# Minibinder variants against an archaeal glycine cleavage H protein

The target is the probable glycine cleavage system H protein from Archaea.

Target sequence: MSDISGLEFPEDLKYTPTHEWARIEGDTAVVGITAYATHHLTDIVYLEPPIVGERAVQFKELEPEGAVESVKASTPIYSPFTGEILEINEELVDAPEMLNDDCYGNWIYKMKIEDPSEIDKLLDVEAYKKHAEQEEH

Starting minibinder sequence: SYREELQAYHKKLILRYIYIQIKTMYAYKRYNRTKGKYEAGLVSKKEFEAALATLEAELAKNAAEAAETLALINEAEGLLNQ

Predicted structure:
Amino acid sequence: MSDISGLEFPEDLKYTPTHEWARIEGDTAVVGITAYATHHLTDIVYLEPPIVGERAVQFKELEPEGAVESVKASTPIYSPFTGEILEINEELVDAPEMLNDDCYGNWIYKMKIEDPSEIDKLLDVEAYKKHAEQEEH
Amino acid sequence: SYREELQAYHKKLILRYIYIQIKTMYAYKRYNRTKGKYEAGLVSKKEFEAALATLEAELAKNAAEAAETLALINEAEGLLNQ
């Protein structure tokens, strides 16, 4: 088990229990994976992006596509919100290892926030850090 | 050092080779999804044939890239063993 004490978790983001972050920008969200996820995945080698126009569901795997592959594991991406997928970070698709360099600067997709009440169901940074610490044990 | 840089280069090539294999796996996944829909009567023959053509083109491209990357890996390993 690696020590998470050196990992960064920005205070202005919301988090999922499955290690996605969301930055809320009006009625849209910018979505990525956290430093906990990249630390445990190790070398990230492939990003299967979600499909623009598909509808995500809060706390569910993106379907039919949306996953991160590393040398160690394959993990689905779980959406922080319910709503339409609006945009893919194509630069990241072409160079997925950038997630290991800066997972907060390298967002994966943007989506519409269909139901703003879902914001209250996400973790703030303190709740997320506690959750991540419990998973290390 | 030169050796440390060569080791880092070799690692990047290994990761690129793995990327190509995973990319190929996802090409099959997309094709198989369309093929399954075609077999269920949910997509046209034209749509299925386009999916097959897309798969064949992607497989050819990925095979060429994999062969090129493997040659570079072998060269780097040869240099590392000197």
């Amino acid at each position: 088990m690696s020590d998470i004490s050196g990992l960064e978790f920005p205070e202005d983001l919301k988090y999922t229990p499955t290690h996605e972050w969301a930055r809320i920008e009006g009625d849209t969200a910018v979505v990525g994976i956290t430093a906990y996820a990249t630390h445990h995945l190790t070398d990230i080698v492939y990003l299967e992006p979600p499909i623009v126009g598909e509808r995500a569901v809060q706390f569910k795997e993106l379907e039919p596509e949306g996953a991160v592959e590393s040398v160690k594991a394959s993990t689905p991406i779980y959406s922080p919100f319910t709503g339409e997928i609006l945009e893919i970070n194509e630069e990241l698709v072409d160079a997925p290892e950038m997630l290991n360099d800066d997972c907060y600067g390298n967002w994966i997709y943007k989506m519409k926030i269909e139901d703003p009440s879902e914001i209250d169901k996400l973790l703030d940074v303190e709740a997320y850090k506690k959750h991540a610490e419990q998973e290390e044990h | 050092s030169y050796r440390e840089e060569l080791q880092a280069y070799h690692k990047k090539l290994i990761l690129r080779y793995i990327y190509i294999q995973i990319k190929t796996m996802y090409a099959y996944k997309r094709y198989n999804r369309t093929k399954g829909k075609y077999e269920a009567g949910l997509v046209s023959k034209k749509e299925f044939e386009a999916a097959l053509a897309t798969l064949e083109a992607e497989l050819a491209k990925n095979a060429a890239e994999a062969a090129e990357t493997l040659a570079l890996i072998n060269e780097a390993e040869g240099l590392l063993n000197q």

All structures and binding outcomes here are computed predictions, and none has been measured in an experiment.

## The helix face opposite target Val45 and Tyr46

Problem: What does p.Ile22Phe do in the binder's first helix?

Solution: Predicted affinity is higher, and this variant becomes the working design. Isoleucine rests against target Tyr46 and Glu69. Phenylalanine keeps both contacts and also reaches Val45, so its broad ring probably covers this patch more fully.

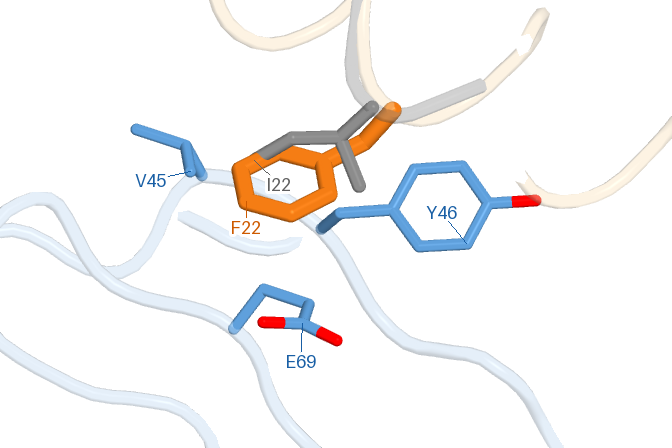
The p.Ile22Phe site, with the old side chain in gray, the new one in orange, and target Val45, Tyr46 and Glu69 in blue. Only one of the repeated predictions is pictured each time, with dashes for its possible hydrogen bonds; some don't hold up in repeat predictions, and the text doesn't count them.

Problem: How does p.Tyr26Val fare, one helical turn along?

Solution: It comes out behind in the prediction, so Tyr26 stays. Tyrosine lies against target Tyr46, Glu48 and Glu69 and hydrogen-bonds to Glu69, whereas the short valine reaches only Tyr46. A new salt bridge from binder Arg30 to target Glu65 apparently cannot compensate.

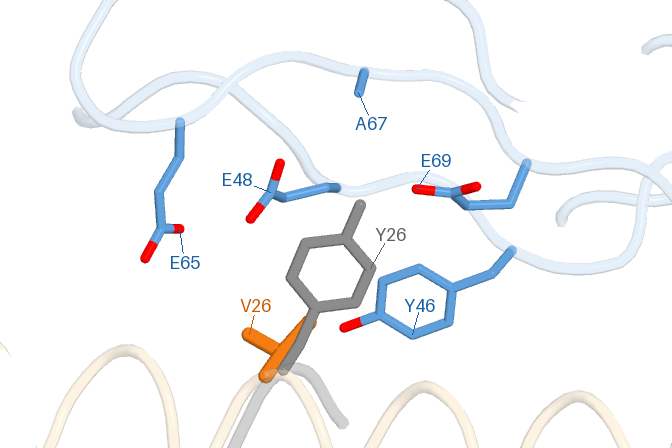
The p.Tyr26Val site with target Tyr46, Glu48, Glu65 and Glu69.

Problem: What follows when p.Tyr19Gly removes a side chain from this helix?

Solution: The substitution is predicted to boost binding and joins the working design. Tyrosine contacts target Tyr46 and Pro96, while glycine only grazes Val45 and Tyr46. The salt bridge to target Glu48 also passes from binder Lys29 to Arg30. Glycine usually destabilizes helices, but shedding bulk may let this one settle more comfortably on the target.

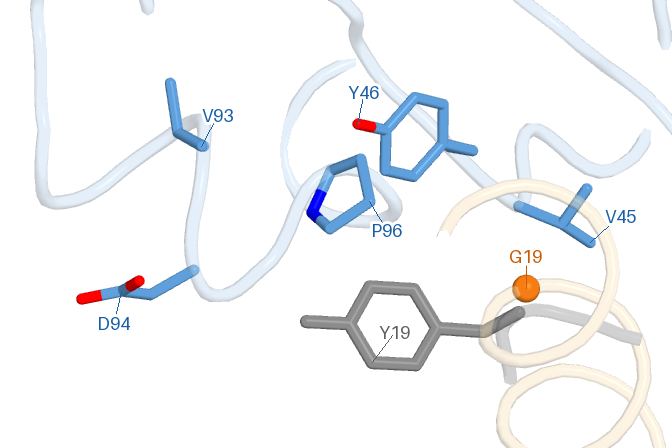
The p.Tyr19Gly site with target Val45, Tyr46 and Pro96.

## The binder's amino end and the patch around target Val45

Problem: Does p.Tyr2Arg matter, at the start of the first helix?

Solution: Predicted affinity is about the same, and Tyr2 is retained. Neither residue makes lasting contact with the target, which likely explains the indifference.

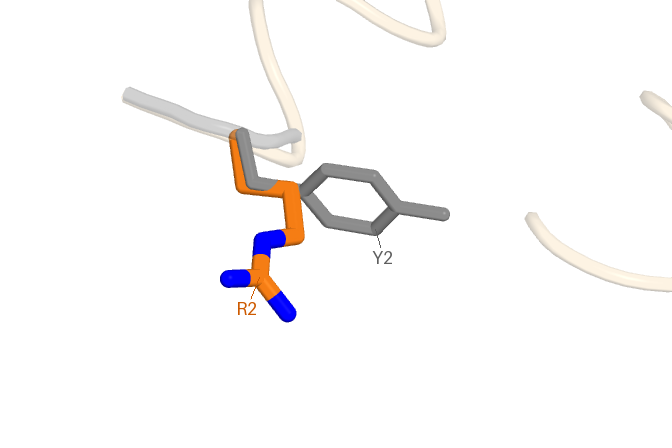
The p.Tyr2Arg site, with no target residue near enough to draw.

Problem: What comes of adding a small polar side chain with p.Gly19Ser?

Solution: The prediction is essentially unchanged, and Gly19 stays. Where glycine hardly meets the target, serine sits against Val45 and hydrogen-bonds to its backbone. Binder Lys29 also replaces Arg30 as the partner of target Glu48. Serine seems small enough to fit, though its hydrogen bond brings no evident gain.

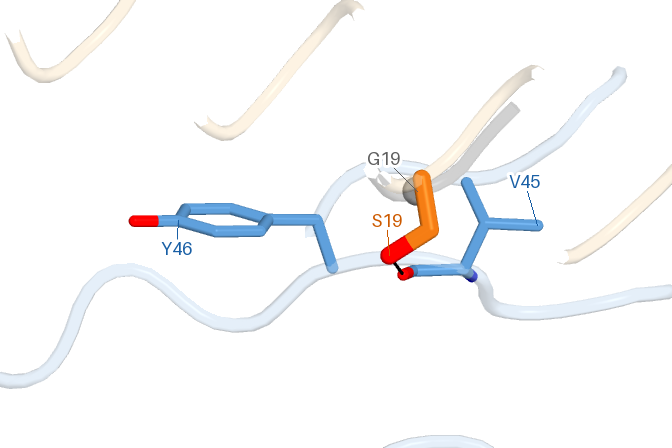
The p.Gly19Ser site beside target Val45 and Tyr46.

Problem: How does the design respond to p.Leu15Ala, a turn earlier in the helix?

Solution: Predicted affinity is much lower, so Leu15 remains. Leucine covers target Asp43 and Val45, but alanine merely brushes Val45, and that lost packing is the likely cause. Target Glu48 again switches from binder Arg30 to Lys29, but it does so without penalty in p.Gly19Ser.

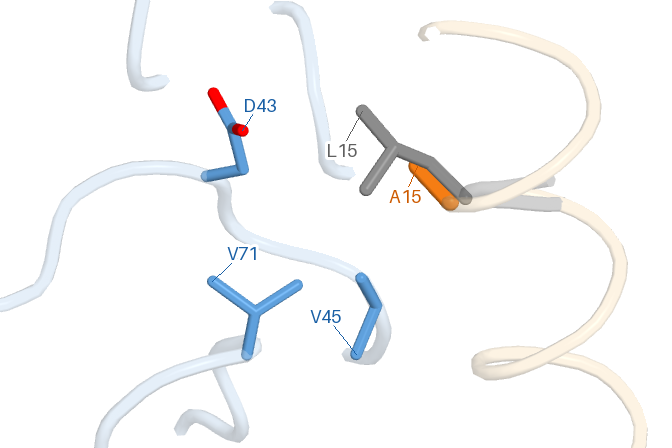
The p.Leu15Ala site with target Asp43, Val45 and Val71.

## Along the helix, between target Glu65 and Asp43

Problem: What happens with p.Arg33Lys, which keeps a positive charge late in the first helix?

Solution: It comes out level in the prediction and is not adopted. Arginine leans on target Pro64 and forms a salt bridge with Glu65. Lysine instead hydrogen-bonds to the Pro64 backbone, suggesting that the bridge is dispensable.

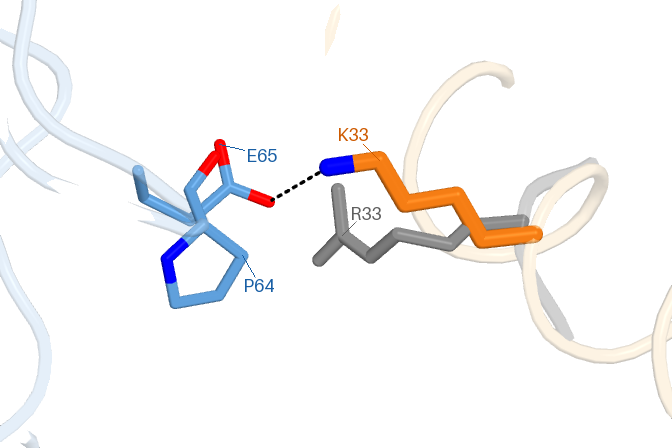
The p.Arg33Lys site beside target Pro64 and Glu65.

Problem: What does p.Leu15Asn, a polar replacement of similar size, do?

Solution: Predicted binding holds roughly steady, and the working design keeps leucine. Asparagine preserves the packing against target Asp43 and Val45 and adds a hydrogen bond to Asp43. Filling this space appears to matter more than being hydrophobic.

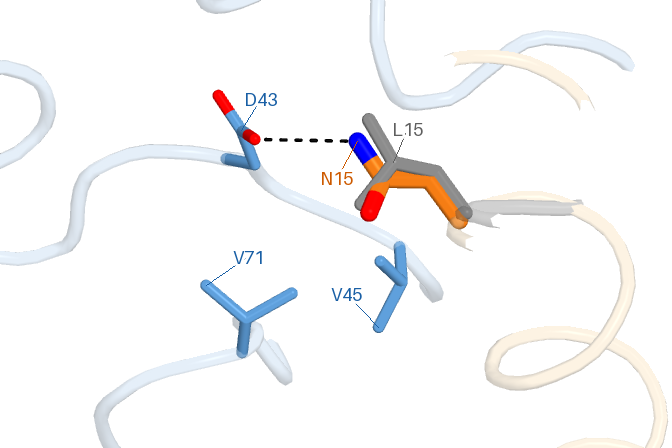
The p.Leu15Asn site with target Asp43, Val45 and Val71.

Problem: How does p.Tyr26Met, which trades a ring for a flexible chain, compare?

Solution: It is predicted to diminish binding and is set aside. Methionine touches target Tyr46, Glu48 and Glu65 but gives up tyrosine's packing and hydrogen bond with Glu69. Binder Arg30 shifts its salt bridge from target Glu48 to Glu65. Both valine and methionine lose target Glu69, which suggests that this contact matters.

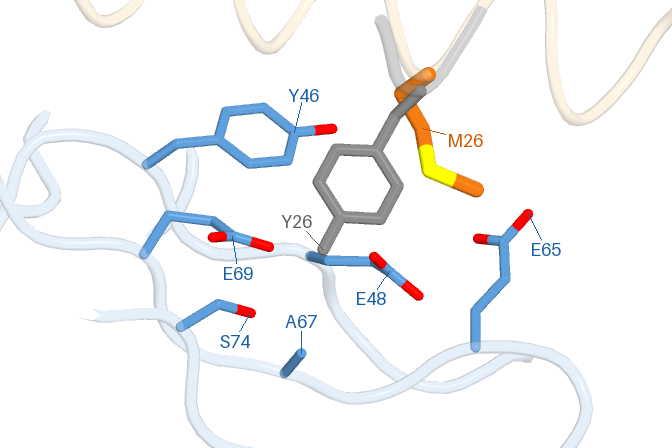
The p.Tyr26Met site with target Tyr46, Glu48, Glu65 and Glu69.

Problem: What is the effect of removing a charge through p.Arg33Gln?

Solution: Predicted affinity scarcely moves, and Arg33 stays. Glutamine only skims target Pro64 and Glu65, so arginine's packing and salt bridge there seem to contribute little.

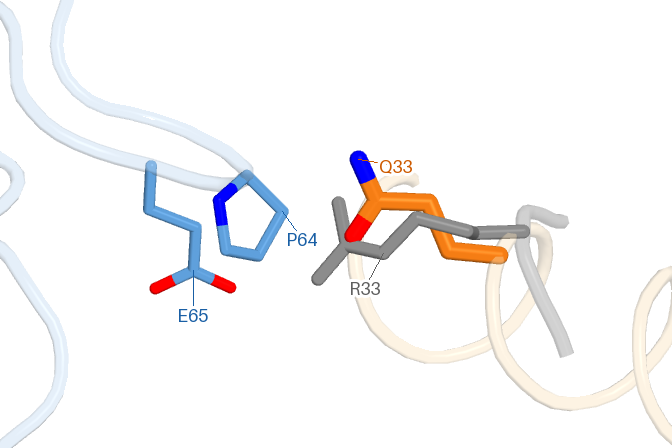
The p.Arg33Gln site beside target Pro64 and Glu65.

## The second helix and the face around target Val45

Problem: Does p.Glu65Asp, in the binder's second helix, change anything?

Solution: The variant is about even with the working design in the prediction and is not kept. Neither acidic side chain steadily engages the target, so the difference in length probably matters little.

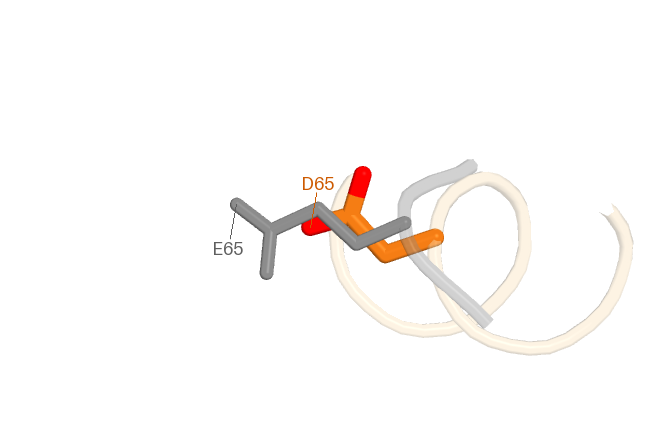
The binder's p.Glu65Asp site, with no target residue in drawing range.

Problem: Back on the first helix, how does p.Gly19Glu fare?

Solution: Predicted affinity is lower, and glycine is retained. Glutamate presses on target Val45, which glycine only grazes. Binder Lys29 takes over target Glu48 from Arg30 and hydrogen-bonds to the backbone of target Pro64. Despite the added contacts, a longer, negative side chain may suit this tight spot on an acidic surface poorly.

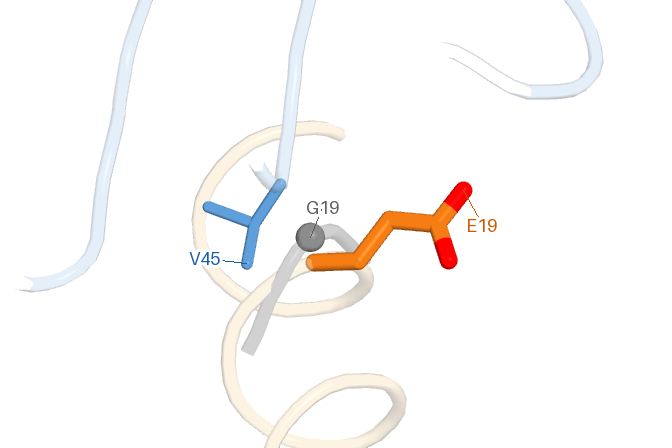
The p.Gly19Glu site next to target Val45.

Problem: What results from p.Leu15Ser, a small polar replacement?

Solution: It falls behind in the prediction, leaving Leu15 in place. Serine makes only glancing contact with target Asp43 and Val45, and target Glu48 pairs with binder Lys29 instead of Arg30. Like alanine, serine seems too short for the space that leucine and asparagine fill.

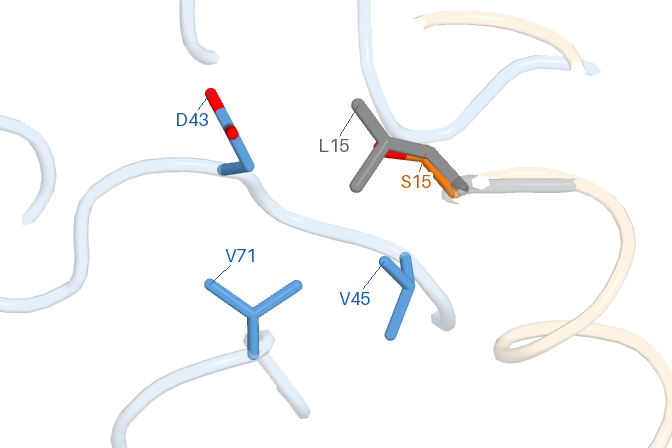
The p.Leu15Ser site with target Asp43, Val45 and Val71.

Problem: What about p.Gly19Val, which introduces a branched hydrophobic side chain?

Solution: It is predicted to diminish binding sharply, so Gly19 stays. Valine rests on target Tyr46, and binder Tyr26 and Arg33 gain contacts with target Ala67 and Glu63, respectively. However, target Asp43 loses its salt bridge to binder Lys11 and its packing with Leu15, while binder Ile18 leaves target Val45. Branching so near the backbone may pry that stretch of helix away.

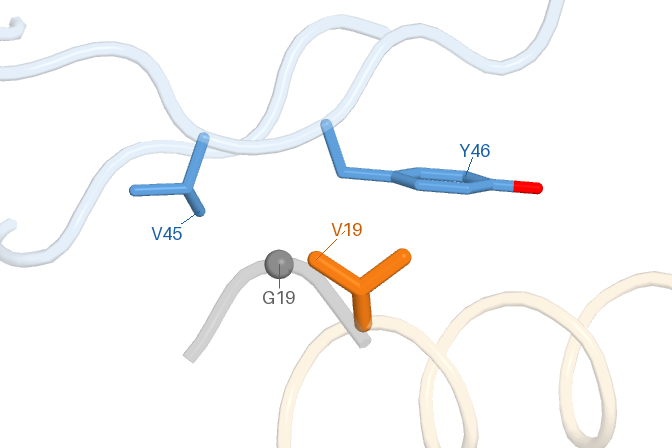
The p.Gly19Val site beside target Val45 and Tyr46.

Problem: How does p.Phe22Leu, an aromatic-to-aliphatic substitution, turn out?

Solution: The variant has lower predicted affinity, and Phe22 is kept. Leucine meets the same target residues, Val45, Tyr46 and Glu69, although the bridge from binder Arg30 to target Glu48 disappears. The local contacts do not explain the drop, but with isoleucine also behind, a flat ring may simply fit better.

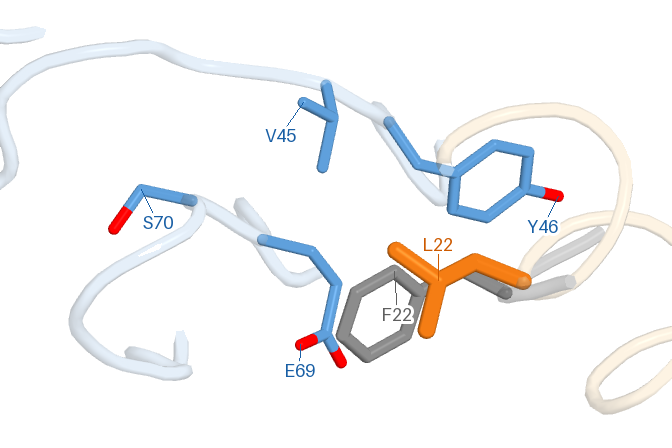
The p.Phe22Leu site with target Val45, Tyr46, Glu69 and Ser70.

## The binder's loop and the edge near target Pro64

Problem: What does p.Leu42Glu do in the binder's loop?

Solution: It comes out ahead in the prediction and enters the working design. Neither residue has a stable contact with the target. Binder Lys29 replaces Arg30 at target Glu48, but that exchange also occurs in level and losing variants, so the contacts leave this gain unexplained.

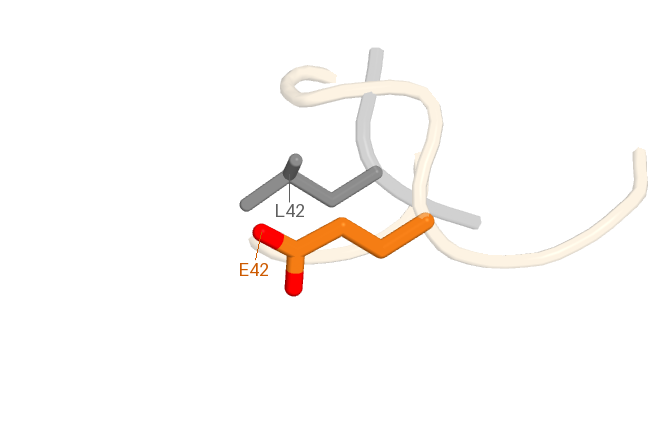
The p.Leu42Glu site, with no target residue close enough to show.

Problem: What happens when p.Arg33Glu reverses a charge on the first helix?

Solution: Predicted affinity is lower, so Arg33 remains. Arginine lies against target Pro64 and Glu65 and pairs with the latter's charge, while glutamate holds no contact. Since neutral glutamine is tolerated, repulsion from target Glu65 is a likelier cause than the missing bridge.

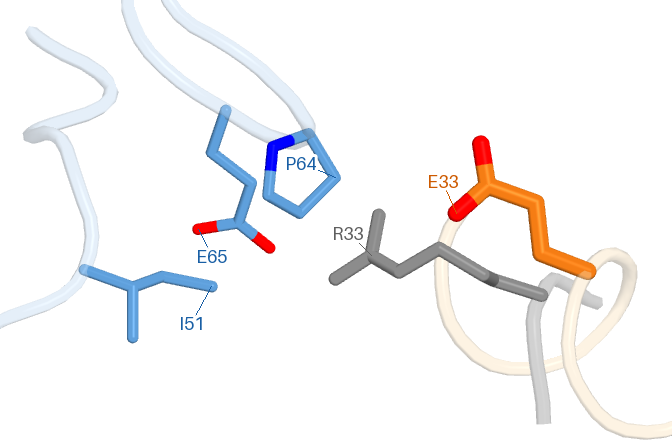
The p.Arg33Glu site with target Ile51, Pro64 and Glu65.

## The whole interface

The best design overall carries p.Tyr19Gly/p.Ile22Phe/p.Leu42Glu. Its predicted affinity is far higher than the starting design's, and its interface is modelled with confidence.

Final sequence: SYREELQAYHKKLILRYIGIQFKTMYAYKRYNRTKGKYEAGEVSKKEFEAALATLEAELAKNAAEAAETLALINEAEGLLNQ

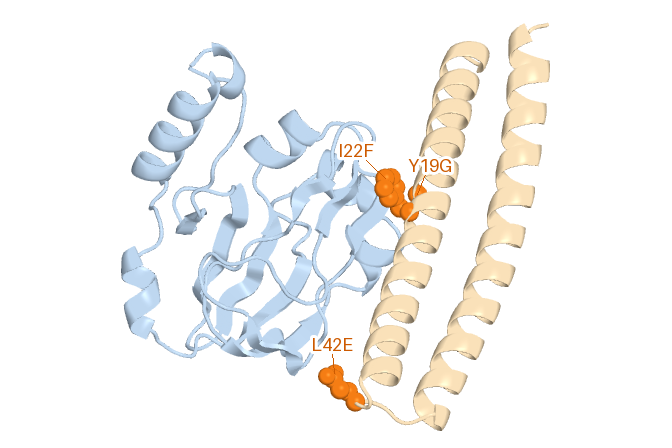
The final complex, with the target in pale blue, the binder in pale orange and the side chains changed by p.Tyr19Gly/p.Ile22Phe/p.Leu42Glu as orange spheres.

The predictions favor a helix laid across target Val45 and Tyr46 and their acidic neighbors. At its center they prefer aromatic residues: binder Phe22 spanning target Val45, Tyr46 and Glu69, and binder Tyr26 hydrogen-bonding to Glu69. Binder position 15 needs the reach of leucine or asparagine to cover target Asp43 and Val45, while position 19 does best with glycine or serine.

Binder Lys11 and Lys29 form salt bridges with target Asp43 and Glu48, and binder Ile18, Lys23 and Arg30 add packing, though none of these is tested by substitution. Binder position 33 accepts arginine, lysine or glutamine, and glutamate is favored over leucine at 42 for unclear reasons.

On the binder, the predictions argue against alanine or serine at 15, bulky or branched residues at 19, loss of the rings at 22 and 26, and a negative charge at 33.